A binder for this bacterial plasmid stabilization system protein has to cover nonpolar side chains that lie among charged ones. The site spans a short strand and the helix beside it, with acidic groups toward one end and lysines and arginine along the helix. No assay was performed, so every structure and every effect on binding described here is a model's prediction.

Target sequence: MSREVVWLPDAVTDLMRLRKFIQEKNPNAAKRAANKIKEGALTLMSNPESGRPVEGLSSFREILIPFGTGNYVLRYREENVTIAVVRVWHSKEERT

Starting minibinder, 83 residues: MSLKELEKLAKKLERLLKEAEKKLPTAPEKEKEEMAEHITRLRKAFLADPDKFPELADAKRRLNYMFTEIIVGSILASMDSNN

Predicted structure:
């Protein structure tokens, strides 16, 4: 049974923000980040339970994608046969 | 929004996504960004309360798939190409 990964609007806005931020500072890092994010999404297609649960948000999980001295974090939830990516950010982005 | 308004928005989104599918591969990066932002704003409005109308379930699934393949695919491709 194959899973379908979809990106919800907030996650797309997050991705556009990450693209602009990374490309302004380090275009080669943007290329590597894009590859890592693609790999993470492929992991969710085949193994949606690989992410860790999110405390306080019982229907959500997160995968951590190592990059630089931190991680890209993809927060998602499973909706029937669809995996919905709801947010994406880098752990070095302050999220107090 | 009413069911009729949401149905109209879904048709507009599908048309815009089909146009984007044709244009994004060769579009300048600024135009790609503007198209993605515009379509994303309209999709957010469509998704604000889609579960209120079960008649929209198929449209929601179709638009989610098209949006991911066309818009997210374009954003990631532009990061990969070093444009």
């Amino acid at each position: 049974m194959s899973r379908e990964v979809v990106w919800l609007p907030d996650a797309v806005t997050d991705l556009m923000r990450l693209r602009k931020f990374i490309q302004e500072k380090n275009p080669n890092a943007a290329k590597r980040a894009a590859n890592k994010i693609k790999e993470g999404a492929l992991t969710l297609m085949s193994n949606p339970e690989s992410g860790r649960p999110v405390e306080g948000l019982s229907s959500f999980r997160e995968i951590l994608i190592p990059f630089g001295t931190g991680n890209y974090v993809l927060r998602y939830r499973e909706e029937n046969v669809t995996i919905a990516v709801v947010r994406v950010w880098h752990s070095k982005e302050e999220r107090t | 929004m009413s069911l009729k308004e949401l149905e109209k928005l879904a048709k507009k989104l599908e048309r815009l996504l089909k146009e984007a599918e044709k244009k994004l591969p060769t579009a300048p990066e600024k135009e790609k960004e503007e198209m993605a932002e515009h379509i994303t704003r309209l999709r957010k409005a469509f998704l604000a309360d889609p579960d209120k109308f079960p008649e929209l379930a198929d449209a929601k699934r179709r638009l989610n798939y098209m949006f991911t393949e066309i818009i997210v695919g374009s954003i990631l491709a532009s990061m990969d190409s070093n444009n």

The E33D mutant, altered in binder helix 2, is predicted to be better able to bind the target. The glutamate lies against target K20 and forms a salt bridge with it, whereas the shorter aspartate pairs with target R19, which gives up its hydrogen bond to binder S78. The new pairing may suit this position better. E33D is carried forward.

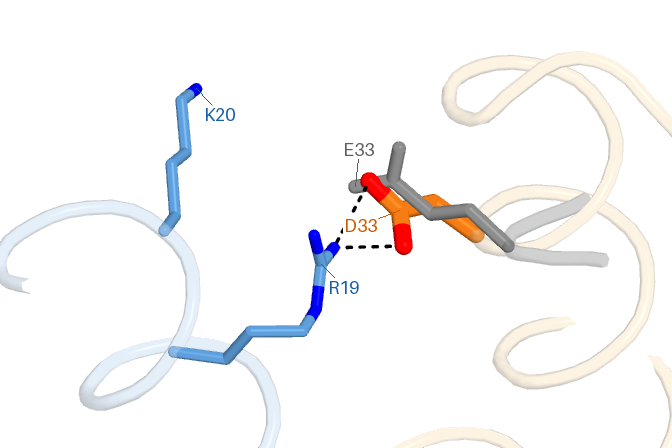
E33D beside target R19 and K20, with the old side chain gray, the new one orange and target residues blue. In every panel, a dashed line is a polar contact in that particular model; the text goes by what most predictions agree on, which may be fewer bonds.

Put simply, D33A is expected to make the binder stick less tightly. Alanine has no lasting contact with the target, and although binder S78 regains its hydrogen bond to target R19, that apparently does not replace the salt bridge. D33 stays.

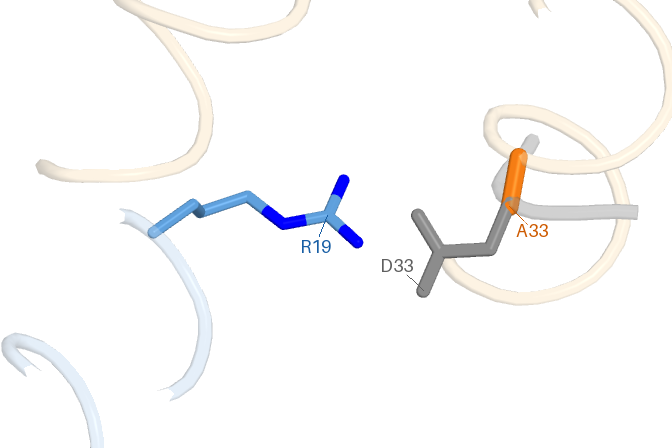
D33A beside target R19.

The binder is next changed by Y65R and D80E, both in helix 3, and what follows is a predicted enhancement of binding. Tyrosine only grazes target E4, while arginine forms a salt bridge with it. At position 80, an aspartate resting on target K31 becomes a glutamate paired with target K38, and binder D33 also picks up target K20. Better charge matching is a plausible cause, though this mutant cannot separate the mutations. Both are kept.

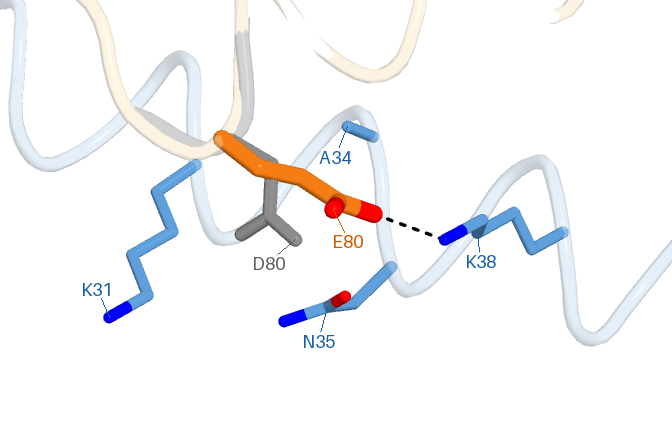
D80E with target K31, A34, N35 and K38.

For E80I, the computed consequence for complex formation is a loss. Isoleucine lies against target K31, A34 and N35 but cannot pair with K38. Neighbouring binder M79 also loses its backbone hydrogen bond to target K31 and its contact with target A33. Added nonpolar surface seems a poor trade here, and E80 stays.

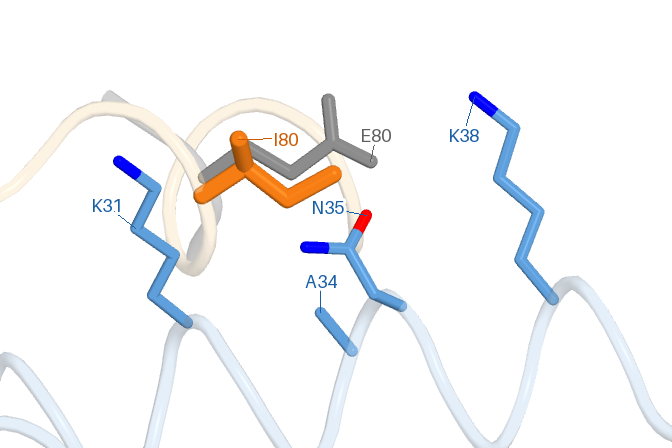
E80I with target K31, A34, N35 and K38.

When T68L and L76I are applied to helix 3, binding should weaken. Leucine lacks the hydroxyl through which threonine bonds to the backbone of target W7, and it also loses the packing against target V6. Isoleucine at 76 keeps target A34 and K38 but misses L15. Binder K44 and L47 lose their hold on target D10 and P9, respectively. Either mutation could be responsible, and neither is kept.

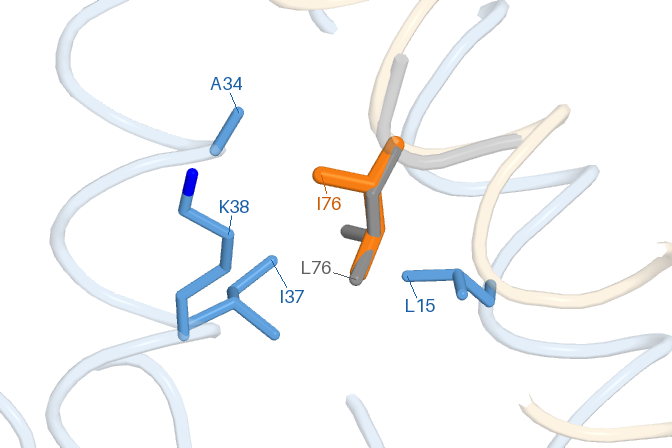
L76I with target L15, A34, I37 and K38.

In the presence of E37F, in helix 2, modelled binding appears diminished. Glutamate rests against target M16, but the ring finds no stable partner, and binder D33 loses its salt bridge to target K20. An acid probably suits these basic surroundings better, and E37 remains.

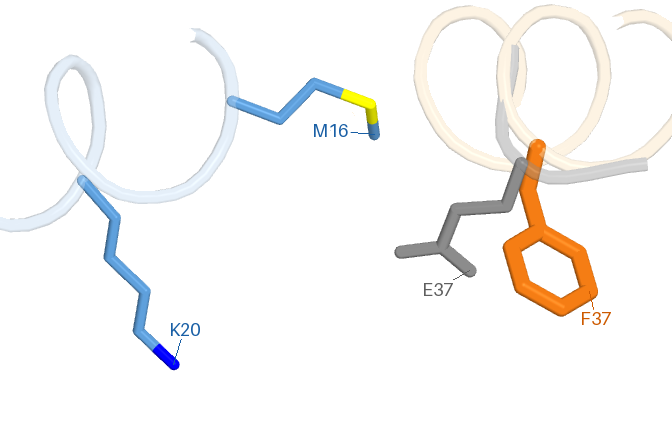
E37F beside target M16 and K20.

The N83W mutant, at the binder's C-terminus, is predicted to be less able to bind. Neither side chain settles on the target. Binder R43 gains contact with target L8, while binder M79 loses its backbone hydrogen bond to target K31. That loss may matter, but the contacts offer no direct explanation. N83 stays.

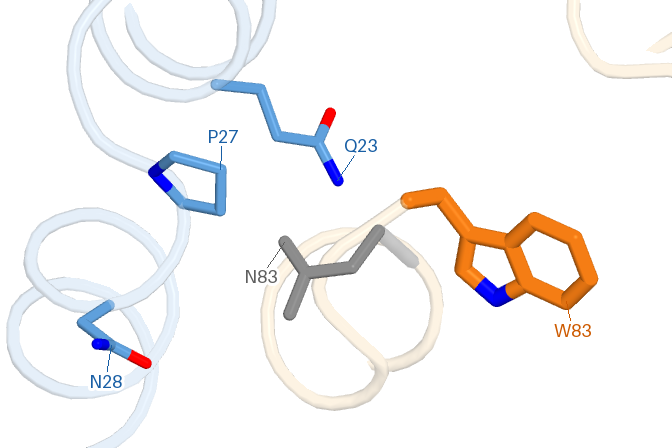
N83W with target Q23, P27 and N28.

F67V, in helix 3, is expected to make the binder stick far more tightly. Phenylalanine presses against target V12, whereas valine only skims target W7 and V12, and binder R43 gains contact with target L8. The contacts alone hardly explain so large a gain; perhaps the ring crowds the interface and a smaller group lets its neighbours settle. F67V joins the best design so far.

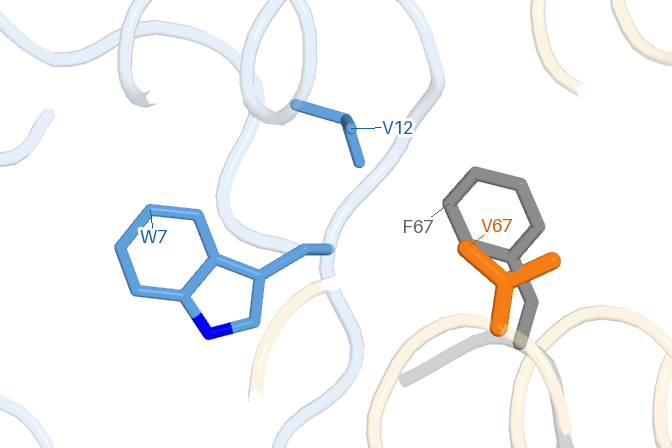
F67V beside target W7 and V12.

The binder is changed by I71T, one turn along helix 3, and the predicted result is impaired binding. Both side chains merely brush target V12, so the contacts leave this unexplained. Threonine's polarity or its modest helix preference may be the cost. I71 is retained.

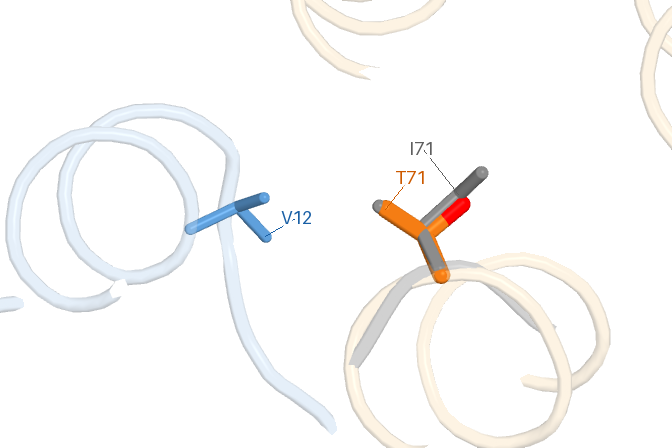
I71T beside target V12.

For M79R, near the end of helix 3, the computed effect on complex formation is a loss. Methionine nestles among target R19, A30, A33 and A34, with a backbone hydrogen bond to K31. Arginine keeps only a glancing contact with K31. Binder S78 also loses its backbone hydrogen bond to target Q23, and binder E80 its pairing with target K38. This alanine-lined patch probably disfavours a charge, and M79 stays.

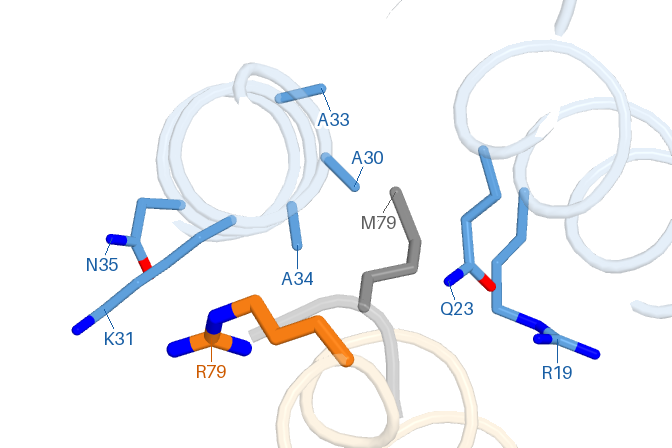
M79R with target R19, Q23, A30, K31, A33, A34 and N35.

When M79S and E80W are applied together, the hold on the target should weaken. Serine leaves the methionine's patch and just reaches target Q23, while tryptophan lies on target R19 with no salt bridge to K38. Binder L76 gains target I37, but binder S78 loses Q23. The helix end seems to shift, though the blame cannot be divided. Both mutations are dropped.

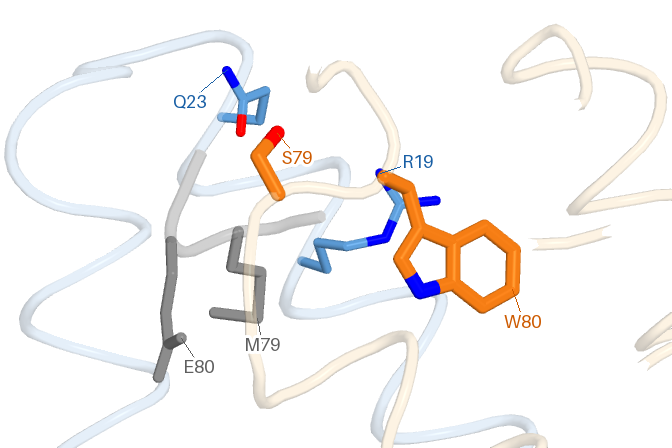
M79S and E80W near target R19 and Q23, with the old binder laid onto the new pose.

With N82L in the binder's tail, predicted binding appears essentially unaffected. Asparagine rests on target P27 and leucine only grazes it, which suggests that this peripheral contact contributes little. The best design so far keeps N82.

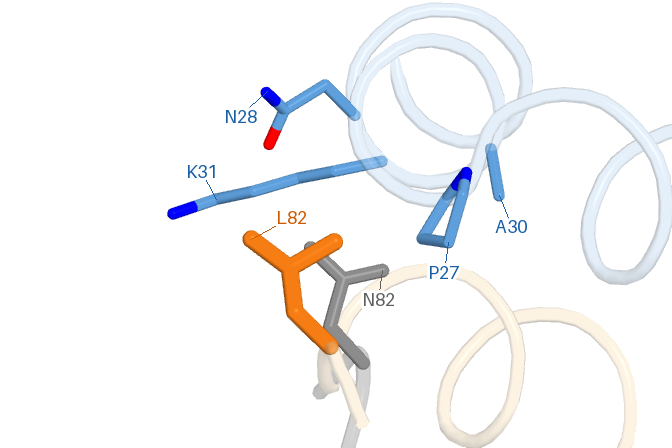
N82L with target P27, N28, A30 and K31.

The M79D mutant is predicted to be less able to bind. Aspartate holds none of the methionine's contacts, and the bonds from binder D33, S78 and E80 to target R19, Q23 and K38 go too. New packing by binder D33 on target K20 and binder L76 on target I37 does not appear to compensate. Since either charge fares poorly, the position likely needs nonpolar bulk. M79 remains.

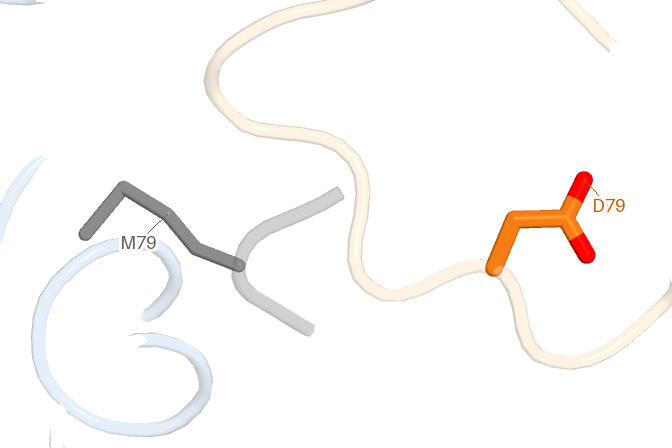
M79D with the old binder laid onto the new pose and no target residue near enough to draw.

Put simply, E29W in helix 2 should leave the binder sticking about as before. A salt bridge to target R19 gives way to ring packing against R19 and Q23, possibly an even exchange. The mutation is not carried forward.

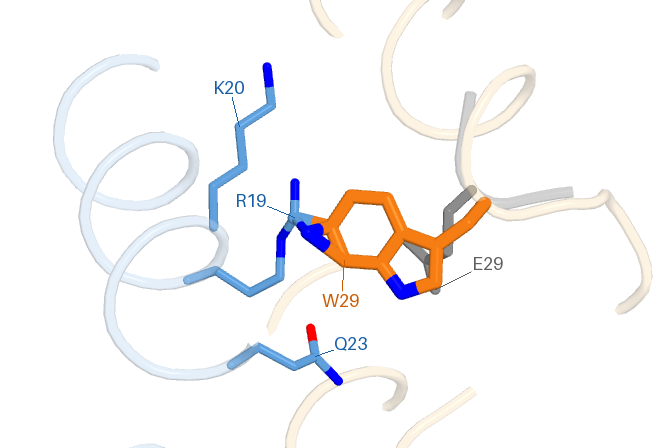
E29W with target R19, K20 and Q23.

The binder is changed by R65A, with little net effect on predicted binding. The salt bridge to target E4 disappears, leaving faint contact with E4 and V6. That bridge therefore looks dispensable, which hints that D80E supplied the earlier joint gain, although the binder has changed since then. R65 stays.

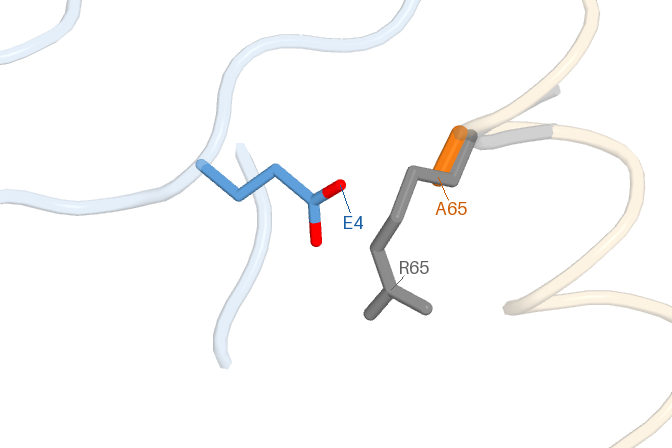
R65A beside target E4.

For L47W in helix 2 together with S78K in helix 3, the computed consequence is a loss of binding. Tryptophan keeps target P9 and adds L8. Lysine preserves the backbone bond to target Q23 but lies against target R19, bringing positive charges together. Binder T40 moves from target P9 to M16, binder K44 bonds to target T13, and binder D33 loses target K20. Repulsion or displacement by the ring could each contribute, and neither mutation is kept.

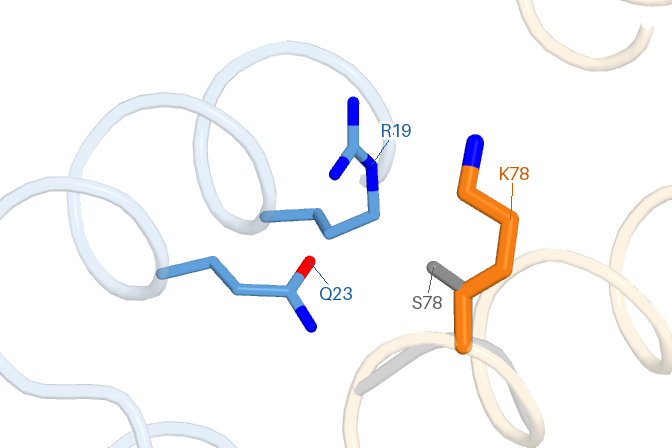
S78K beside target R19 and Q23.

When V67W is applied, binding should weaken greatly. Tryptophan contacts more than valine does, lying on target V12 and hydrogen bonding to the backbone of target W7. However, binder R43 loses target L8 and binder D33 loses target K20. Taken with phenylalanine, this suggests that large rings here disturb the surrounding fit. V67 stays.

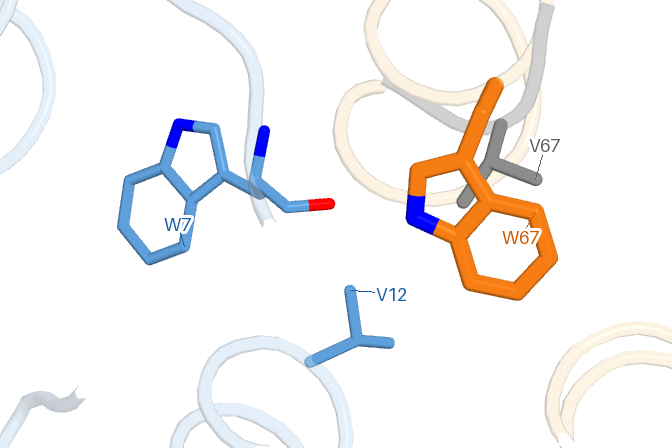
V67W beside target W7 and V12.

In the presence of E29Q and R43M, both in helix 2, modelled binding appears enhanced. Glutamine rests against target R19 without the salt bridge. Methionine gives up arginine's hydrogen bond to the target W7 backbone and its packing on L8 and P9, keeping only a light touch on P9. Binder D33 also loses target K20. These losses do not explain the gain, and neither mutation can be credited alone. Both are kept.

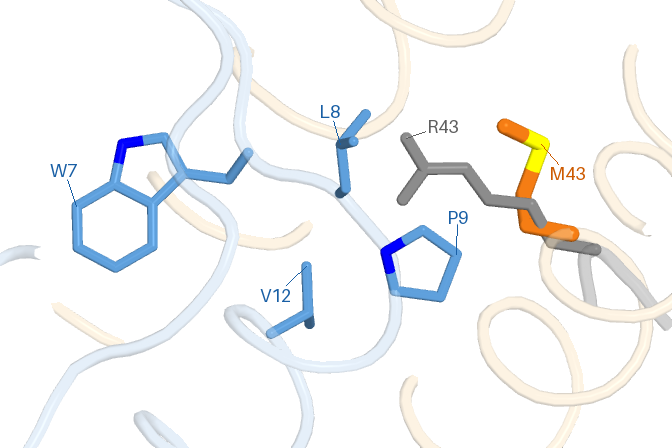
R43M with target W7, L8, P9 and V12.

The best design overall combines E29Q, E33D, R43M, Y65R, F67V and D80E. It is predicted to bind far better than the start, and its interface is modelled with confidence.

Final sequence: MSLKELEKLAKKLERLLKEAEKKLPTAPQKEKDEMAEHITRLMKAFLADPDKFPELADAKRRLNRMVTEIIVGSILASMESNN

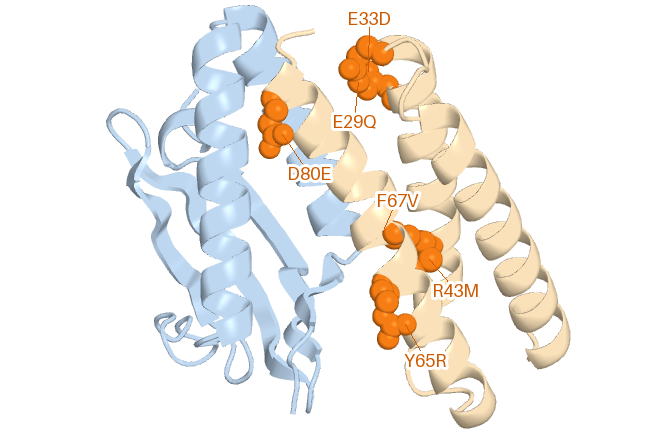
The final complex, with the target pale blue, the binder pale orange and side chains that differ from the start as orange spheres.

The predictions favour a binder whose helix 3 lays a nonpolar face across the site: V72 on target W7, I75 and L76 around target L15, and M79 against target A30, A33 and A34. Binder T68 adds a hydrogen bond to the target strand. Position 67 does best with a small side chain such as valine, and position 71 prefers isoleucine to threonine. Around this core, the favoured design places acids at binder 33, 37 and 80, facing target R19, K20 and K38, while binder T40, K44 and L47 cover target P9 and K44 pairs with target D10. Binder positions 29, 65 and 82 look tolerant.

The predictions argue against aromatic rings at binder 67, 37 and 83, a charge at 79, and removal of the acid at 80. Serine at 79, lysine at 78, tryptophan at 47 and changes to T68 or L76 also deserve caution, though that evidence comes only from paired mutations.